The target is a secreted protein from Nocardia, possibly a single domain of it.

Target sequence: MAFGVATTVASAPMAVAAIDPVVTNCATYPYEKVVRPDRLLLACGDAGLWVKDITWTSWGPDTAEGEGTQLRKTCRPDCATGGVASGPTHITLRKVVQPENRYTEAAITDLNGKAETWPL

Starting minibinder sequence: MKELVKELIERLKKIESKEGIRELIREFRERAKDDNFAMNLLHQLEHYTNDPEMSVKEVKSEGNSMLLSALQQ

A model of the two together, with the target as the first chain:
């Protein structure tokens, strides 16, 4: 009976660590570039739309997906007397640009179920 | 960026129609296309302008308030 040949252990190619894309958060100045933030300001001018308490389910080379709580300034009954409304939302980051490796668009569902996009 | 926002505030005061505001936004997008913060402000102004429940007066008032707040950042 021939003896079995020694098991050849194929060396895995050296994995190049994927560099996570960043997102810019306009809540601070100078603007921070962050990975997997737990909150993200979308309406930068008056802090009128936040997504907070974000749990990211993926953070990939092309898109990120998460769940969080949107907080938005309302215009009901009008914008001068409106308040802040909140509710759950799904947030997607997408449109990565190089060489910055940065997501440039956020997509959420508003409190009425309508899709919204915001530039980052 | 602050100079562009100051000009936007002054120009917005003189406009009396939503169509005029949309034209202003289009002009400023070309001037600000490499400025992510400015592009975000213009997006917010467009959001107000396209809201059928907001009058021109309300769009100008909310837009002015938002742009002034942005200058304090």
């Amino acid at each position: 009976m021939a003896f079995g040949v020694a098991t050849t252990v194929a060396s895995a190619p050296m994995a190049v660590a994927a560099i996570d894309p960043v997102v810019t958060n306009c809540a601070t100045y100078p603007y921070e570039k962050v990975v997997r933030p737990d909150r993200l300001l979308l309406a930068c001018g008056d802090a009128g739309l936040w997504v907070k308490d974000i749990t990211w389910t993926s953070w990939g080379p092309d898109t990120a997906e998460g769940e969080g709580t949107q907080l938005r300034k309302t215009c009901r009954p009008d914008c001068a007397t409106g308040g802040v409304a909140s509710g759950p939302t799904h947030i997607t980051l997408r449109k990565v640009v190089q060489p910055e490796n940065r997501y440039t668009e956020a997509a959420i569902t508003d409190l009425n179920g309508k899709a919204e996009t915001w530039p980052l | 960026m602050k100079e562009l926002v100051k000009e936007l505030i002054e120009r917005l005061k003189k406009i009396e129609s939503k169509e005029g505001i949309r034209e202003l936004i289009r002009e400023f997008r070309e001037r600000a296309k490499d400025d992510n913060f400015a592009m975000n402000l213009l997006h917010q102004l467009e959001h107000y302008t396209n809201d059928p429940e907001m009058s021109v007066k309300e769009v100008k008032s909310e837009g002015n308030s938002m742009l002034l707040s942005a200058l304090q950042q």

All structures and binding changes here are computer predictions, not lab measurements.

## Design 1: positions 47 and 66

The first design changes the binder's histidine 47 to arginine and methionine 66 to tyrosine. His47 grazes the target's Glu116, while Met66 rests on its Gly45 and Asp46. According to the structural model, the pair decreases binding.

Arg47 forms a salt bridge with target Glu116 but sits near the similarly charged Arg72, and Tyr66 hydrogen-bonds to the Gly45 backbone. Binder Gln44 loses its hydrogen bond to Asp46, which may help outweigh those gains.

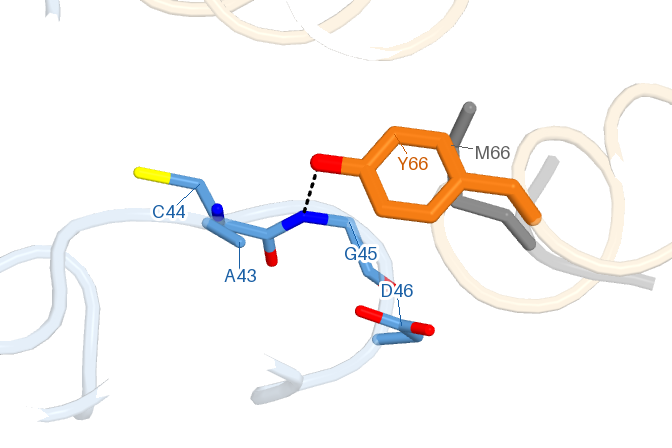
Methionine 66 to tyrosine near Gly45 and Asp46, with the old side chain gray, the new one orange and target residues blue. The close-ups each come from a single predicted structure, whose polar contacts are dashed; the discussion ignores those that don't recur across predictions.

## Design 2: position 47

Next comes histidine 47 to glutamine, again replacing that faint contact with target Glu116. In predicted binding, this improves on the starting design and becomes the parent sequence, the base for further substitutions. Gln47 settles against target Trp118, perhaps because its flexible side chain fits the ring better.

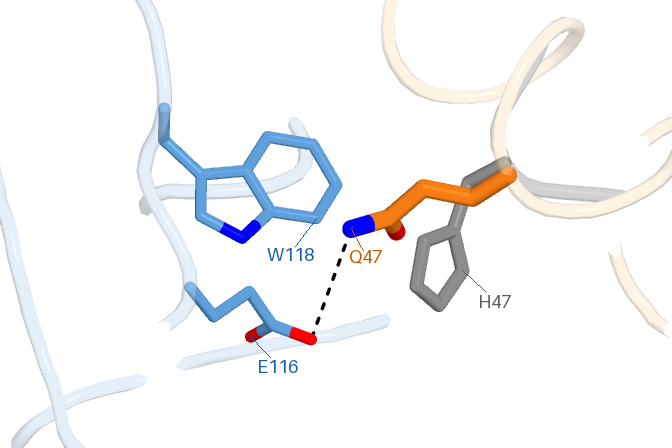
Histidine 47 to glutamine beside target Glu116 and Trp118.

## Design 3: positions 44 and 63

This design changes glutamine 44 to methionine and glycine 63 to alanine. Gln44 hydrogen-bonds to target Asp46 and touches Trp118; Gly63 has no lasting target contact. With both introduced, the binder is predicted to become much weaker.

Met44 lies against target Ala43, Gly45, Asp46 and Trp118, while binder Met66 and Ser69 lose touch with Asp46. That aspartate may need a polar partner at 44, even though binder Tyr48 now bonds to it. Ala63 could also contribute.

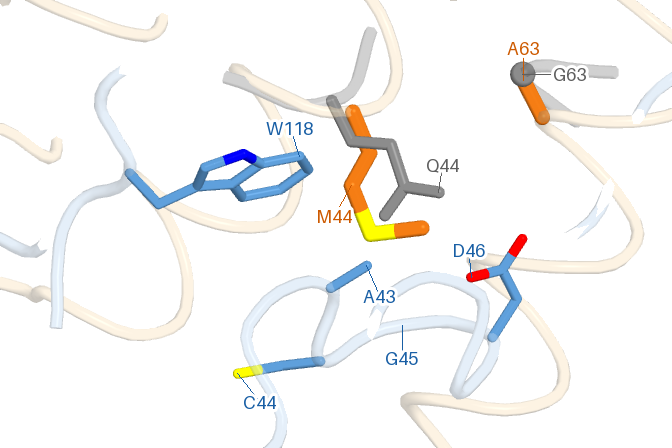
Glutamine 44 to methionine and glycine 63 to alanine, with target Asp46 and Trp118.

## Design 4: position 66

Changing methionine 66 to alanine trims the side chain covering target Gly45 and Asp46. Afterward, the binder is expected to hold more loosely. Ala66 reaches only Asp46, suggesting that covering Gly45 matters.

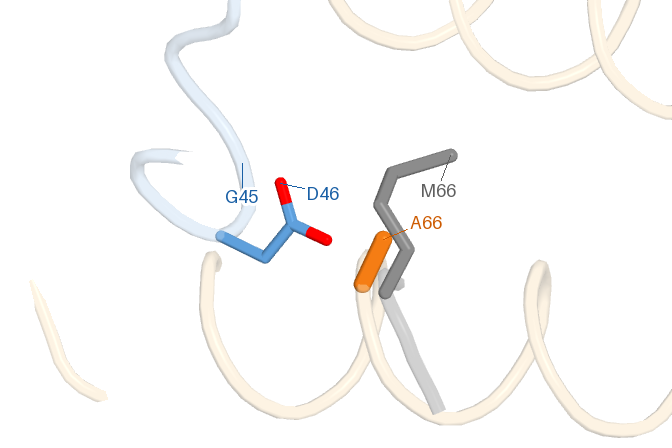
Methionine 66 to alanine at target Gly45 and Asp46.

## Design 5: positions 43 and 62

Here histidine 43 goes to leucine and glutamate 62 to isoleucine. His43 hydrogen-bonds to the target's Thr117 backbone and leans on Trp118 and Pro119; Glu62 touches target Cys79. The prediction is that these render the binder far less potent than the parent sequence.

No reliable bound arrangement emerges. Leucine's side chain cannot make histidine's hydrogen bond, a plausible cause, though Ile62 may share the blame.

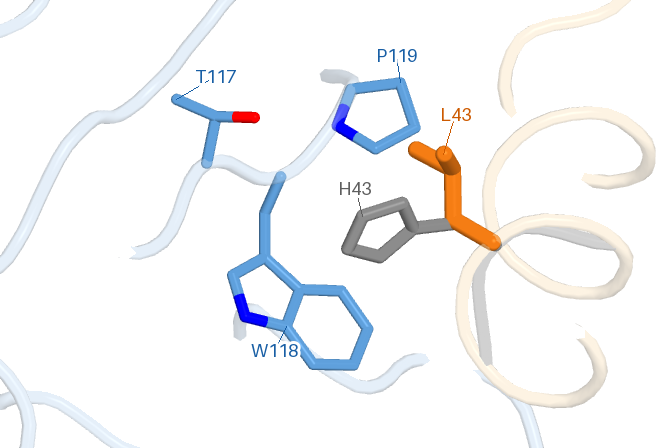
Histidine 43 to leucine, overlaid on the parent pose by target Thr117, Trp118 and Pro119.

## Design 6: position 51

Aspartate 51 to glutamine alters a binder loop residue with no persistent target contact. According to the model, it sharply decreases binding, leaving the binder's placement uncertain. The substitution removes a negative charge, but the contacts do not explain the result.

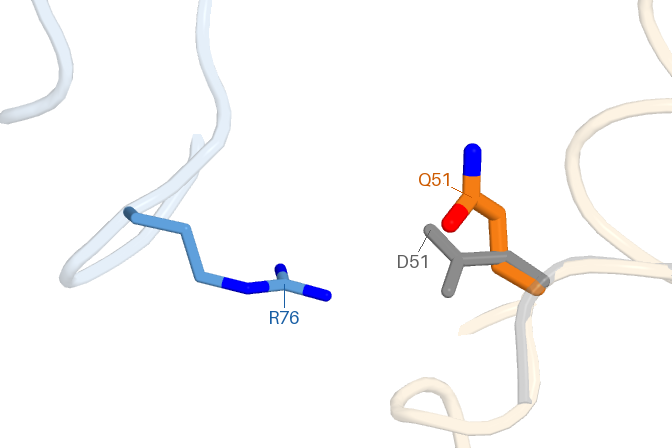
Aspartate 51 to glutamine, overlaid on the parent pose with target Arg76.

## Design 7: positions 36 and 43

This design takes asparagine 36 to alanine and histidine 43 to methionine. Asn36 touches target Leu120, and His43 engages Thr117 through Pro119. In modelled binding, it is a large step backward from the parent sequence.

Ala36 only brushes Leu120. Met43 still meets Trp118 and Pro119 but drops the Thr117 hydrogen bond, so packing alone may be insufficient here, although neither substitution is isolated.

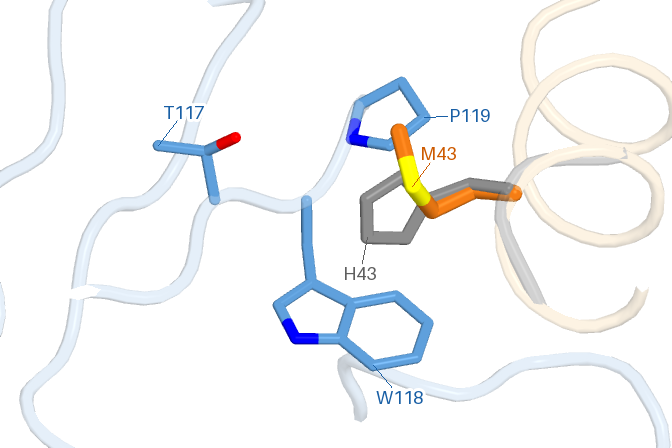
Histidine 43 to methionine beside target Thr117, Trp118 and Pro119.

## Design 8: positions 40 and 51

Asparagine 40 to isoleucine is paired with aspartate 51 to glutamine. Asn40 hydrogen-bonds to the target backbone at Leu42, Cys44 and Pro119, while Asp51 has no regular partner. Once both are in, the binder becomes far weaker in the prediction.

It cannot be placed with confidence. Isoleucine lacks asparagine's bonding groups, but Gln51 alone already has this effect, so the cost of Ile40 is unclear.

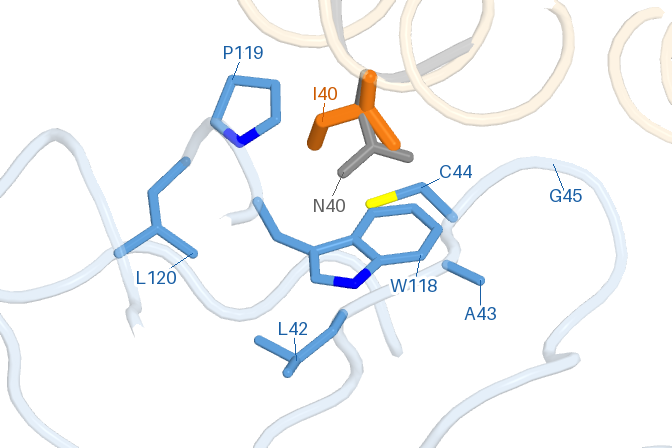
Asparagine 40 to isoleucine, overlaid on the parent pose among target Leu42, Cys44 and Pro119.

## Design 9: positions 66 and 69

Now methionine 66 changes to leucine and serine 69 to arginine. Both original residues touch target Asp46, and Met66 also covers Gly45. After these substitutions, the modelled binder likely binds more loosely.

Those contacts survive, but Arg69 lands near target Lys73. Repulsion between the positive charges is a reasonable suspect, as is leucine's branched shape.

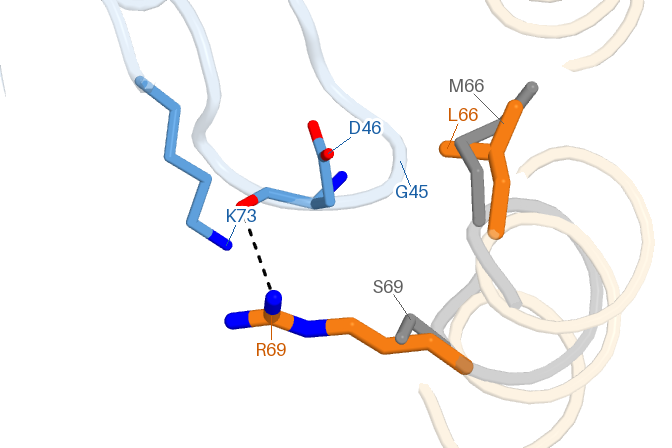
Methionine 66 to leucine and serine 69 to arginine, with target Gly45, Asp46 and Lys73.

## Design 10: position 40

Asparagine 40 to aspartate puts a charge on the residue bonded to target Leu42, Cys44 and Pro119. This is predicted to render the binder far less potent than the parent sequence.

The model finds no convincing complex. Aspartate has nearly asparagine's shape but cannot donate hydrogen bonds, so the target's backbone carbonyls probably need a donor here.

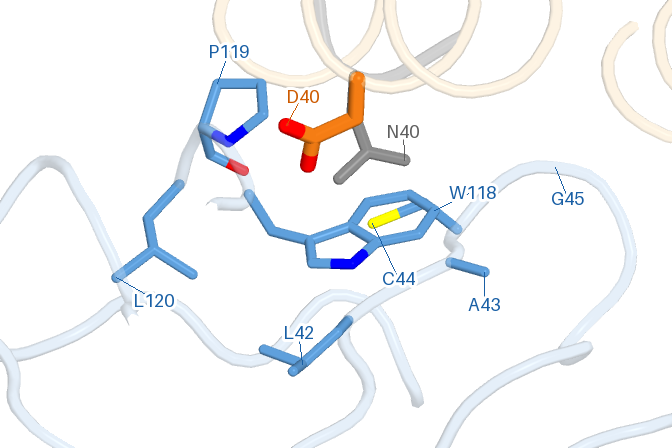
Asparagine 40 to aspartate, overlaid on the parent pose among target Leu42, Cys44 and Pro119.

## Design 11: positions 47 and 73

This design changes glutamine 47 to arginine and glutamine 73 to arginine. Gln47 rests on target Trp118, and Gln73 bonds to the target's Gly45 backbone. According to the structural model, the pair increases binding, and both join the parent sequence.

Arg47 keeps the Trp118 contact and adds a salt bridge to target Glu116, despite nearby Arg72. Binder Arg73 hydrogen-bonds to the target backbone at Cys26, Ala27 and Cys44. Arginine's reach and many donors plausibly suit both sites, though the credit cannot be divided.

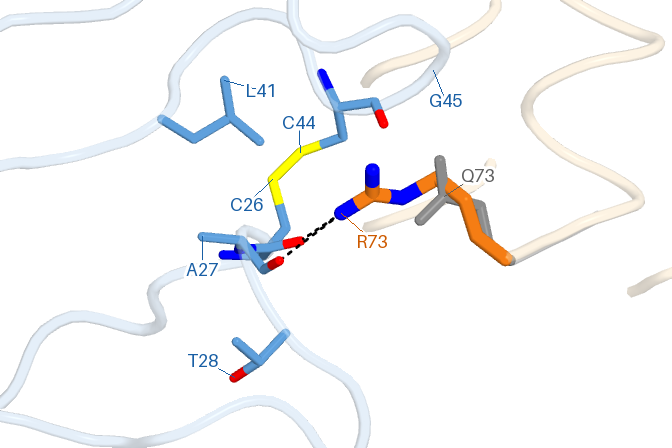
Glutamine 73 to arginine beside target Cys26, Ala27 and Cys44.

## Design 12: positions 39 and 62

Methionine 39 goes to glutamine and glutamate 62 to asparagine. In the current parent sequence, they only skim target Pro119 and Lys73, respectively. In computed binding, this is a large improvement, and both substitutions carry forward.

Gln39 still only skims Pro119, whereas Asn62 nestles against target Cys79 and hydrogen-bonds to its backbone. Binder Tyr48 also meets Cys79, while binder Asn36 leaves Leu120. A better hold on the Cys79 loop seems the likeliest explanation, but Gln39 may contribute.

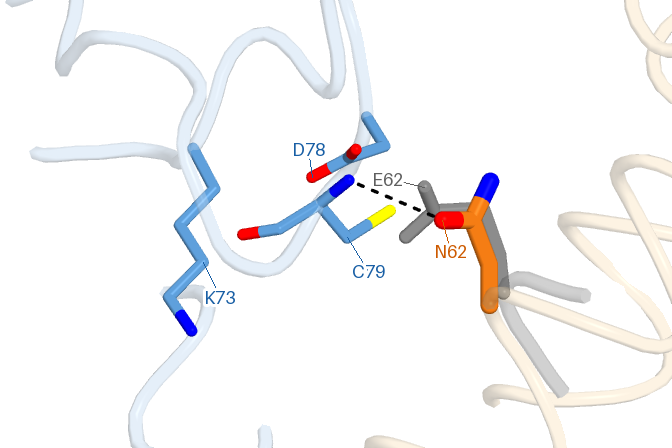
Glutamate 62 to asparagine near target Lys73, Asp78 and Cys79.

## Design 13: positions 43 and 69

Histidine 43 to asparagine accompanies serine 69 to arginine. His43 contacts target Thr117, Trp118 and Pro119, and Ser69 touches target Asp46. With these introduced, the binder is expected to become much weaker.

Asn43 keeps the Thr117 bond but loses Pro119, and Arg69 again approaches target Lys73. Binder Ala70 and Arg73 lose their bonds to target Gly45 and Ala27, respectively. Reduced packing and charge repulsion may both be at work.

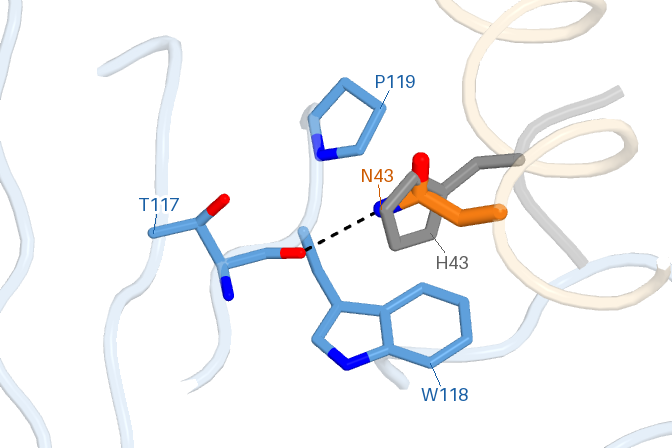
Histidine 43 to asparagine beside target Thr117, Trp118 and Pro119.

## Design 14: positions 40 and 43

Here asparagine 40 changes to tryptophan and histidine 43 to threonine. Both originals bond to target backbone, Asn40 at Leu42, Cys44 and Pro119, and His43 at Thr117. Afterward, the binder is predicted to bind far more loosely.

Its position on the target is unresolved. Tryptophan may be too bulky for its site, and threonine too short to replace histidine.

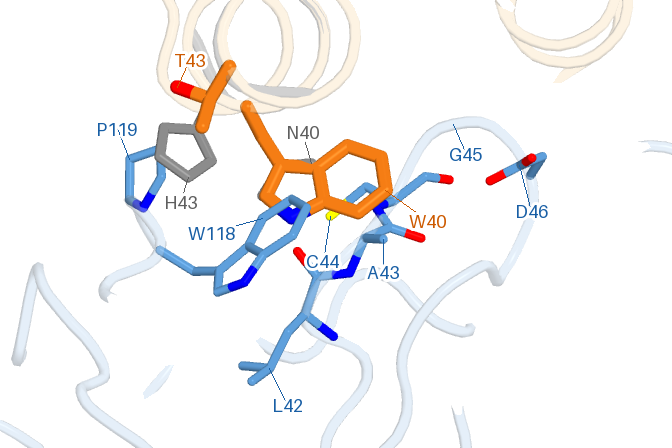
Asparagine 40 to tryptophan and histidine 43 to threonine, overlaid on the parent pose near target Cys44, Trp118 and Pro119.

## Design 15: position 66

Methionine 66 to lysine replaces the side chain lying across target Gly45 and Asp46. The model suggests this makes the binder far less potent than the parent sequence, with no dependable bound structure. Lysine could in principle pair with Asp46, but this spot apparently prefers nonpolar cover.

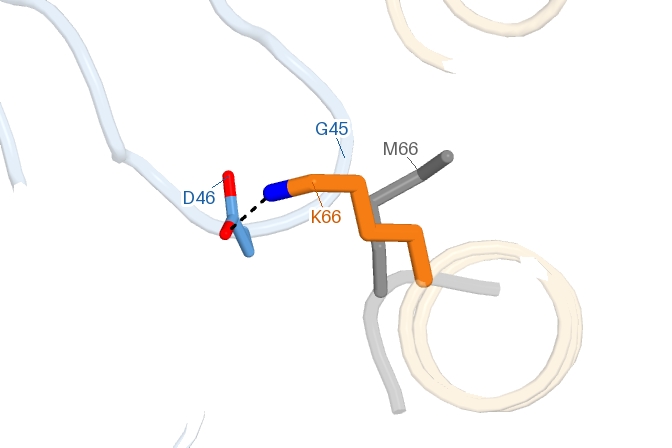
Methionine 66 to lysine with target Gly45 and Asp46.

## Design 16: position 40

Asparagine 40 to glutamine lengthens the side chain bonded to target Leu42, Cys44 and Pro119. According to the model, it decreases binding.

Gln40 retains only the Pro119 hydrogen bond, and binder Arg73 loses its bond to target Ala27. The extra carbon probably moves the amide out of register.

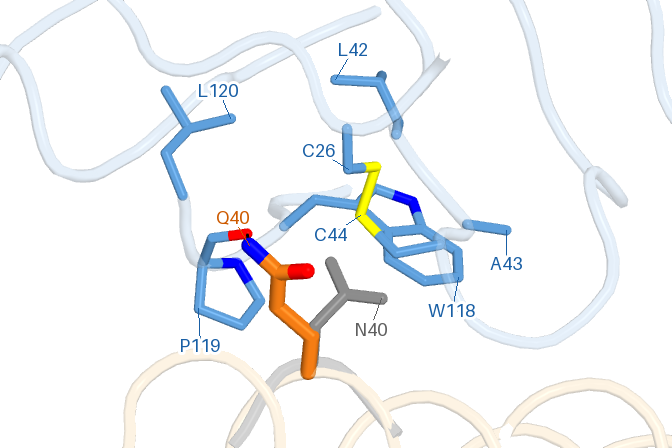
Asparagine 40 to glutamine among target Leu42, Cys44 and Pro119.

## Design 17: position 37

Phenylalanine 37 to leucine replaces a ring that sits against target Tyr31 and Cys44. In predicted binding, this is neither a clear gain nor a loss, so the parent sequence stays.

Leu37 touches the same residues, suggesting that an aromatic ring is optional. Binder Asp51 also gains a salt bridge with target Arg76.

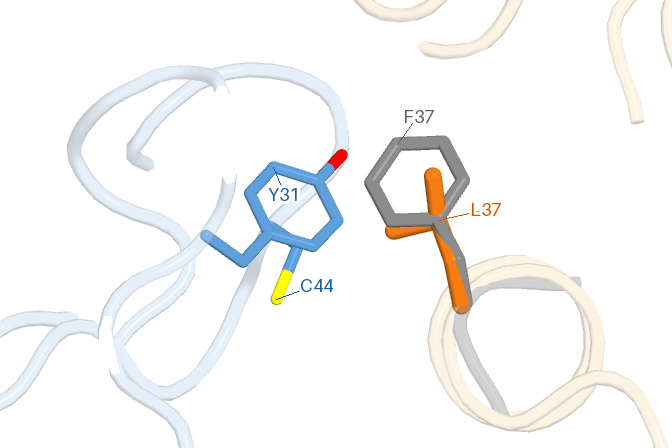
Phenylalanine 37 to leucine against target Tyr31 and Cys44.

## What this target wants

The best overall is design 12, predicted to bind far better than the start. It carries Gln39, Arg47, Asn62 and Arg73.

Final sequence: MKELVKELIERLKKIESKEGIRELIREFRERAKDDNFAQNLLHQLERYTNDPEMSVKEVKSNGNSMLLSALQR

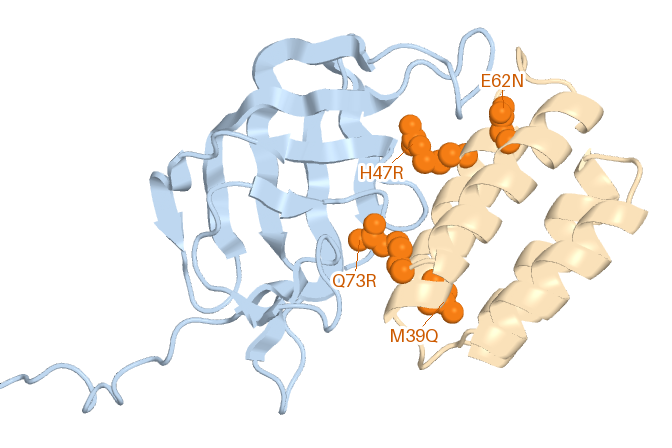
The final complex, with the target pale blue, the binder pale orange and side chains that differ from the start as orange spheres.

The predictions favor a binder that hydrogen-bonds to the target's exposed backbone. Asparagine at binder position 40 appears to supply the needed donor and length, while histidine at 43 combines a Thr117 bond with packing on Trp118 and Pro119. The improved designs, each with a second substitution alongside, extend this theme through asparagine at 62, facing target Cys79, and arginine at 73, reaching Cys26, Ala27 and Cys44.

Around these, the predictions favor glutamine at 44 for target Asp46, glutamine or arginine at 47 against Trp118, methionine at 66 over Gly45, and a hydrophobic residue at 37. They argue against replacing Asn40, His43 or Asp51, and against shrinking position 66 or making it positive. Arginine at 69, near target Lys73, also looks best avoided, though it is never tested alone.